# A nanobody against a helical face of thymidine kinase

A phenylalanine on a helix of thymidine kinase from Flavobacteriales lay at the centre of the site examined here. All structures and binding outcomes below were predicted computationally, and none was measured in an experiment.

Target sequence: MVYILTGDIQTGKSYALNAWLKNKSNVVGLLSLCNTDGTRNFTDIRNKQTFSMHANDKDTEEQKIYVGRFIFSKLAFEMANSIIQFEVHQTDYTYLIVDELGKLELKQSGLYVSTRKLATKFEGETNTHLILVVRSALLDQVIEHYNLKPHKILHKADLKLL

Starting nanobody: QVQLVESGGGSVQAGGSLRLSCAASGSDTNFNIMGWYRQAPGKQRELVAAILNPGITYYADFVKGRFTISRDNAKNTVYLQMNSLKPEDTAVYYCKATKYDYSSGYDNYDYWGQGTQVTVSS

Co-folded model of the target and the binder:
């Protein structure tokens, strides 16, 4: 089954998702979390390791992705895409989470390479599920861009029903 | 074509150590994932450890803390350092490499070695 977890900015999607994960042992994939200083990290759910999404001073221009005021690391996105590609081939999970699809993916960048056909693997599945995290402002664009059919829309309160 | 050749297997007493090597040769050896699987007689093949480019590592629960996976990209070689070996680690160990096919979106090319025997006696 393909689920889309959505909500407005500041709805606490990541907090609700982290709270839900505390009670689950069969969840894999990728979280994108904002730190108190406004920086963002990816978290690998399986091994609980975190790494910065941001470019550092040693990165060349070819190693950078510019998004508004943010400068992201191409290497971090290569790591994130590798995590998703690894997990899709595993059989020891019930939920695969991709947090988050946004403006980069709408431009066929960021996580797009590992996620562009990901939903087709789950559309007929009853025991294994994909959860895509998308802000409400981008929801319709992401659904059309990814051609997501069939799917179910979730809000943070719906996580308790999974 | 891609070839994976395992080495470093053999027999060892319980508590001993072995280091497995898997060298990749052929065209297009820039693999996204390399790893080790094992299969004991009468059991299913199971993941032991995997390493993703550029260095994320995964370990099965049963080997975490005793084994270390590492990769030398210049040599296209993955290693498995196995310490504190137990009789239940006795199996054929297979190297696996995966190349993503981004042109098809999702499909991967998987390559397997022929396996190397590890035997741990009490």

With each chain numbered sequentially, rather than by an antibody scheme, this phenylalanine was target F86. Binder I33 in CDR1 and A50, L52 and Y58 in CDR2 surrounded it, while CDR3 extended over target Q85, H89 and V113. Each mutant was made from, and compared with, the incumbent, meaning the best design so far.

## The flanks of the central helix

The first mutant carried Y58G/Y100F. Binder Y58 had hydrogen-bonded to target D44 and lain against R46, N47 and F86, while binder Y100 had touched target Q85 and bonded to the S82 backbone. The pair was predicted to diminish binding sharply. No reliable complex emerged, perhaps because one ring and both hydroxyls were gone.

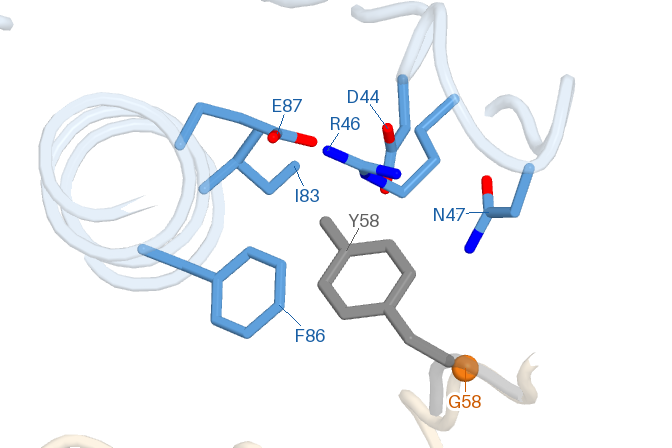
Y58G, overlaid on the earlier pose near target D44, R46 and F86, with the old side chain gray, the new residue orange and target residues blue. Each close-up shows one of several predicted models, with close polar atoms joined by dashes; only those that persist from model to model count as bonds in the text.

Y100I alone replaced the tyrosine that met target S82 and Q85. It was expected to enhance affinity and became the incumbent. The isoleucine rested on target Q85 and V113, and binder I33 also reached Q85. A compact hydrophobic side chain apparently fitted well enough to outweigh losing both the S82 hydrogen bond and that between binder N108 and target H89.

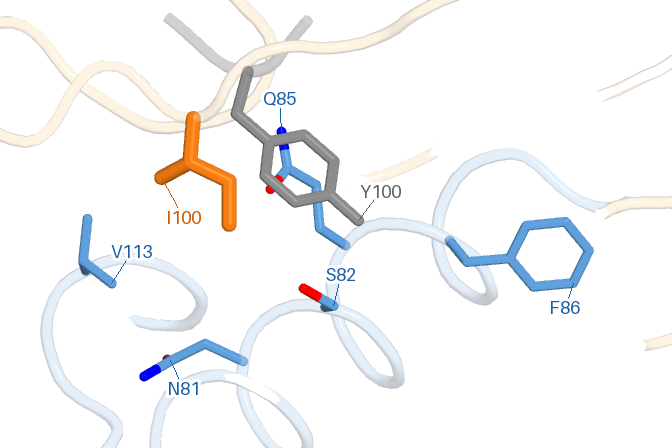
Y100I among target S82, Q85, F86 and V113.

P54T/N108Y changed a proline lying against target M79 and an asparagine now without a steady partner. This mutant was expected to reduce affinity greatly. It could not be placed with confidence, leaving no contacts to explain the loss.

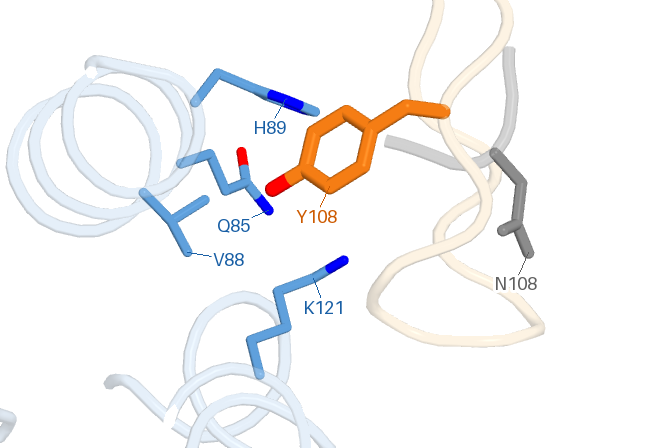
N108Y beside target Q85, V88, H89 and K121.

Y58F/I100N altered the tyrosine bonded to target D44 and the isoleucine against Q85 and V113. The substitutions were predicted to diminish binding severely, and the pose became uncertain. The missing hydroxyl, a polar amide in place of hydrocarbon, or both may have been responsible.

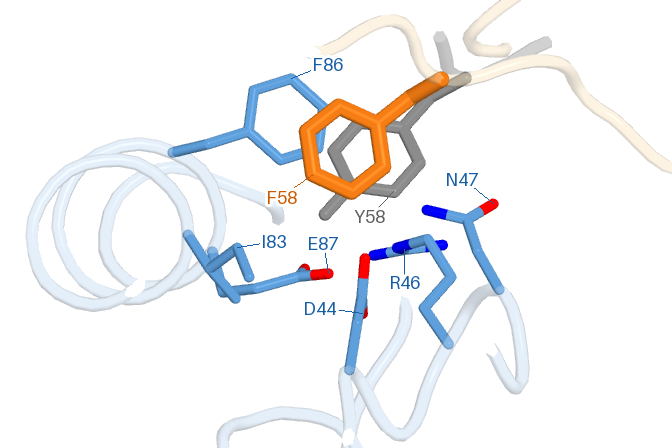
Y58F facing target D44, R46, N47 and F86.

## Around target F86 and along CDR3

L52S/I100Y exchanged the leucine covering target S82, I83 and F86, and restored tyrosine where isoleucine had met Q85 and V113. It was expected to reduce affinity substantially. In a shifted pose, binder S52 only grazed target S82, binder Y100 touched Q85, and binder Y58 lost its bond to D44. New backbone bonds to target N47 and R116 apparently could not compensate for a looser centre.

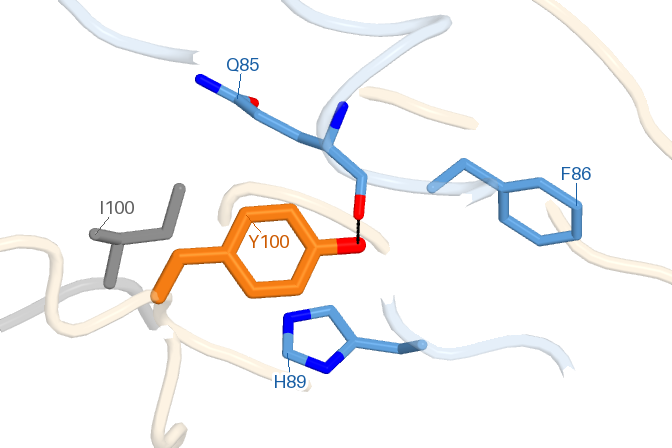
I100Y near target Q85, F86 and H89, with the earlier binder overlaid on the new pose.

In Y58W/Y102H, the outgoing tyrosines had contacted the target's D44 region and V113, respectively. The mutant was predicted to diminish binding markedly and gave no dependable pose. Tryptophan may have been too bulky, or histidine too polar for the valine.

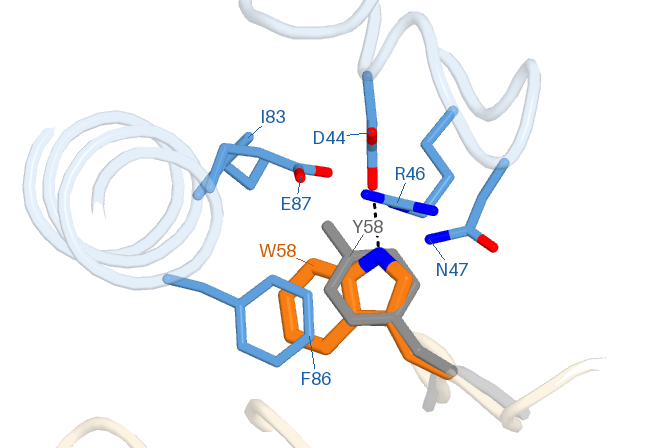
Y58W alongside target D44, R46, N47 and F86.

L52G/S104L replaced the leucine on target F86 and a serine whose backbone bonded to target R116. It was expected to reduce affinity steeply. No convincing arrangement was found, plausibly because glycine left the phenylalanine partly uncovered, although S104L could have contributed.

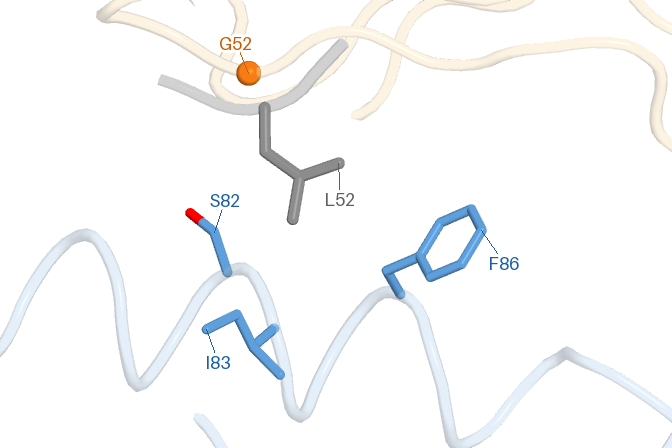
L52G, overlaid on the earlier pose, near target S82, I83 and F86.

I33Y placed an aromatic ring where isoleucine had touched target Q85 and F86. Predicted binding was essentially unchanged, and the incumbent stayed. Binder Y33 still met F86, while binder N53 and Y102 gained hydrogen bonds to target S82 and Q85, respectively. Packing lost elsewhere against target I83, F86 and V113 may have cancelled these gains.

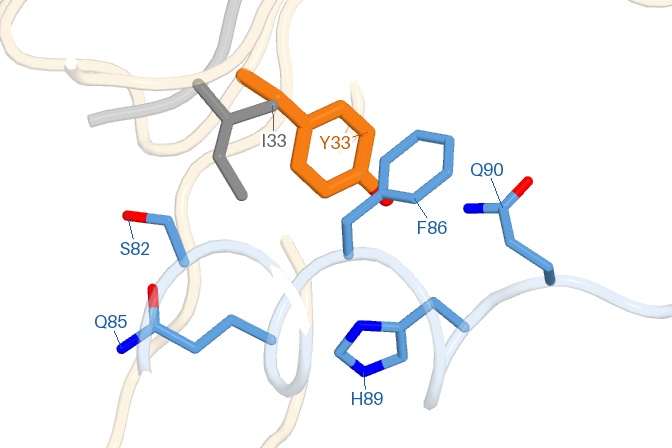
I33Y near target Q85, F86, H89 and Q90.

L52H changed only the leucine against target S82, I83 and F86. It was predicted to diminish binding drastically, with no trustworthy pose. A rigid, polar imidazole probably suited this largely hydrophobic patch poorly, consistent with the mutants carrying serine or glycine there.

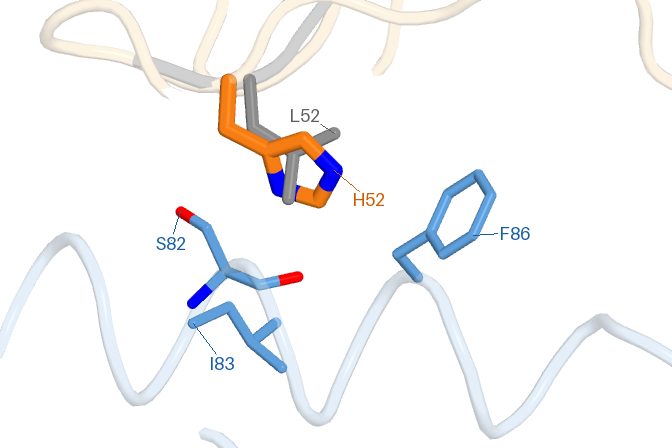
L52H beside target S82, I83 and F86.

I33Y/N108Y combined substitutions of the isoleucine on target Q85 and F86 and of the unengaged asparagine. The pair was predicted to boost binding strongly and became the incumbent. The pose shifted, with binder Y33 on F86 and binder Y108 bonding to the target Q85 backbone and contacting V88, H89 and K121. Binder Y102 and Y106 also gained hydrogen bonds. Since I33Y alone had been neutral, the gain pointed to N108Y, at least alongside Y33; its ring presumably bridged a gap that asparagine could not.

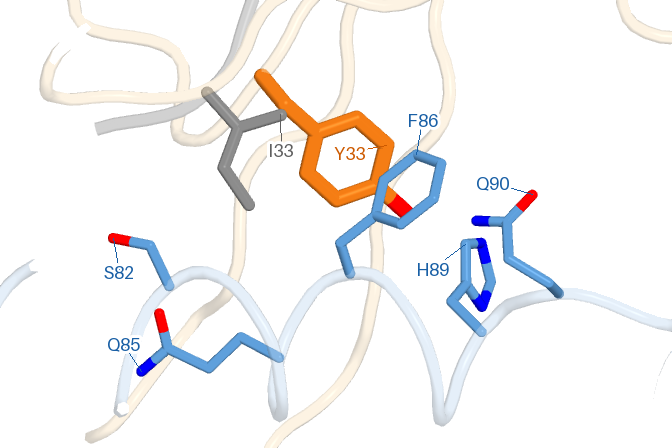
I33Y in the double mutant, with target Q85, F86, H89 and Q90.

## The edges near target M79, Q85 and D44

P54Y/I100L replaced the proline on target L75 and M79 and the isoleucine on Q85. It was expected to reduce affinity considerably. Binder Y54 kept the proline's partners and bonded to target E78, and binder L100 added target N81. However, binder Y106 lost its hydrogen bonds to target V113 and K121, suggesting that local gains had unsettled CDR3.

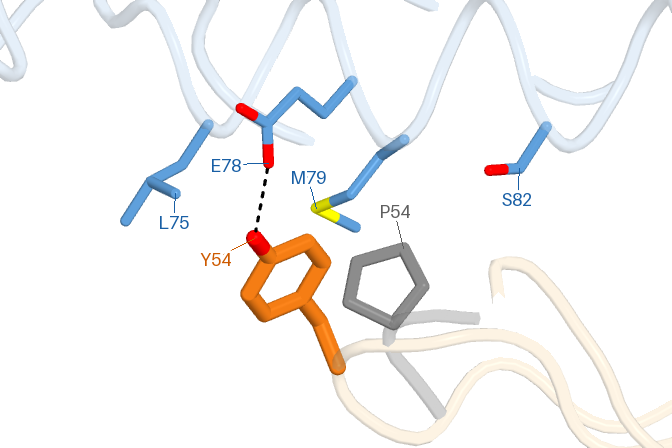
P54Y among target L75, E78, M79 and S82.

N32L/P54T changed an asparagine that only brushed target Q85, together with the same proline on L75 and M79. This mutant was expected to enhance affinity and was carried forward. Binder L32 settled against Q85, while binder T54 contacted target E78 and M79 and hydrogen-bonded to S82. Binder Y33 also reached target H89 and bonded to Q90. Added packing or the small hydroxyl-bearing side chain may have helped, but neither was tested alone. P54T and N108Y had fared badly together earlier, so their effects apparently depended on the surrounding sequence.

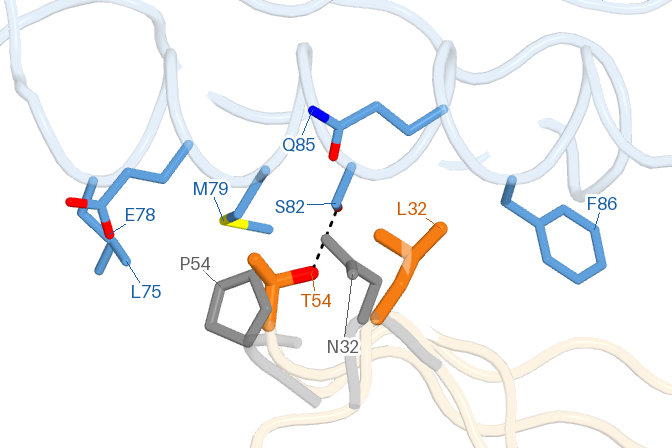
P54T and N32L along target E78, M79, S82 and Q85.

N53W/Y58G altered an asparagine at the fringe of target S82 and the tyrosine spanning D44, R46, N47 and F86. It was predicted to diminish binding heavily and yielded no reliable complex. Loss of the tyrosine was again a plausible cause, though the added tryptophan could not be excluded.

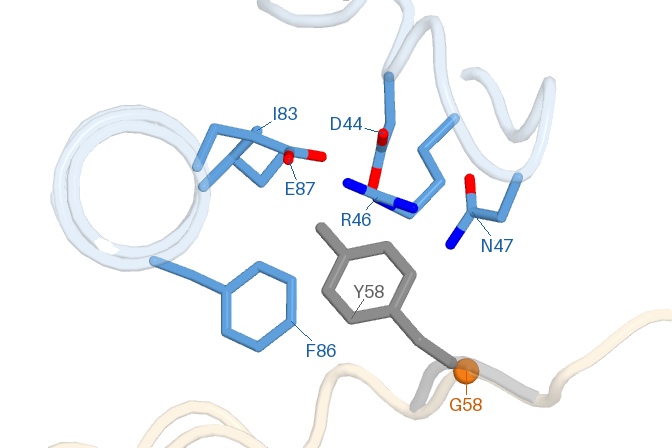
Y58G, overlaid on the earlier pose, near target D44, R46, N47 and F86.

L32R substituted the leucine resting on target Q85. This was expected to reduce affinity sharply, and the pose was left unresolved. A long, charged side chain was perhaps hard to accommodate where neutral asparagine and leucine had been tolerated.

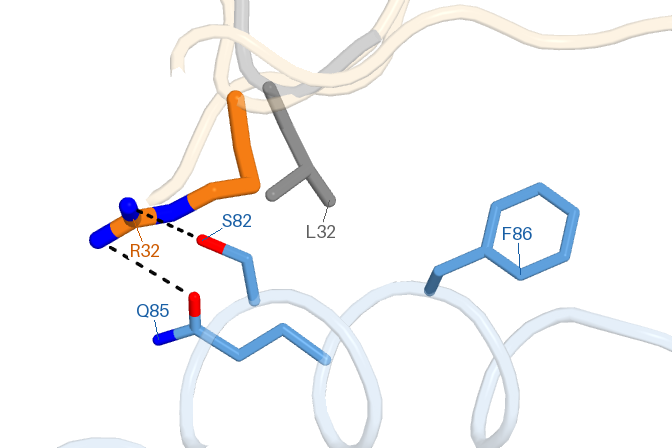
L32R next to target S82, Q85 and F86.

Y58F/Y102E changed the tyrosine bonded to target D44 and another that bonded to Q85, touched V113 and engaged R116 through its backbone. The mutant was predicted to diminish binding, though less than the preceding one. Binder F58 retained its packing without the D44 bond, while binder E102 kept only the backbone bond. Either loss could have accounted for the decline.

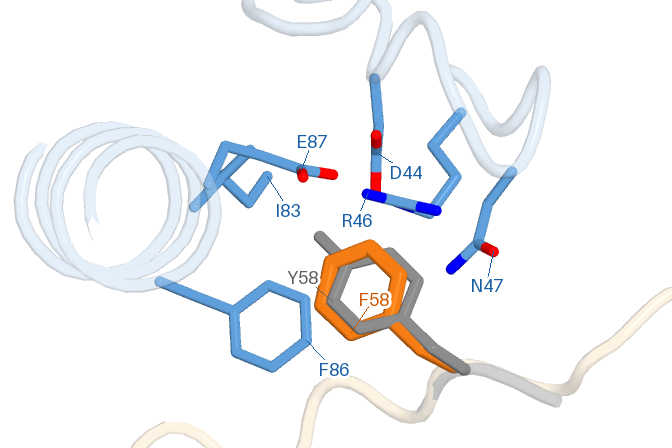
Y58F with target D44, R46, N47 and F86.

## The interface as a whole

The best design carried N32L/I33Y/P54T/Y100I/N108Y. Together these substitutions were predicted to boost binding greatly over the starting nanobody, with a confidently modelled interface.

Final nanobody: QVQLVESGGGSVQAGGSLRLSCAASGSDTNFLYMGWYRQAPGKQRELVAAILNTGITYYADFVKGRFTISRDNAKNTVYLQMNSLKPEDTAVYYCKATKIDYSSGYDYYDYWGQGTQVTVSS

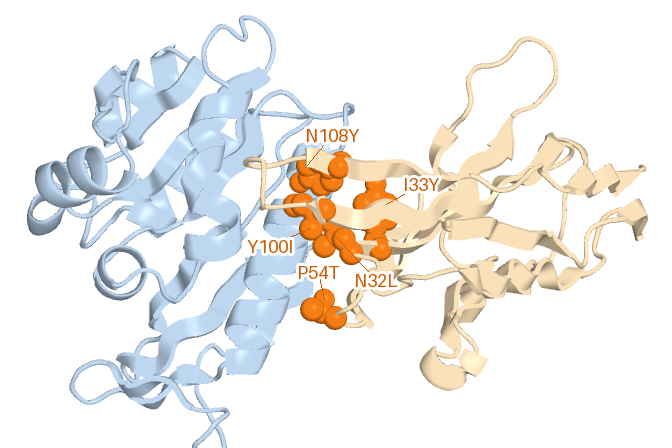
The final complex, with the target pale blue, the binder pale orange and side chains differing from the start as orange spheres.

The predictions favored a hydrophobic enclosure for target F86, formed by binder Y33, A50, L52 and Y58. Leucine was preferred at 52. Tyrosine at 58 offered both a ring and a hydroxyl for target D44, although it was never substituted alone. Target Q85 was best met by aliphatic side chains at binder positions 32 and 100, and by hydrogen-bonding tyrosines at 102 and 108. At the edges, binder T54 supplied a small polar partner for target S82, and binder Y106 engaged target S114 and K121.

The predictions disfavored small or polar residues at binder position 52, arginine at 32, and mutants lacking tyrosine at 58. They also argued against gaining contacts at one edge at the expense of the CDR3 hydrogen bonds at the other.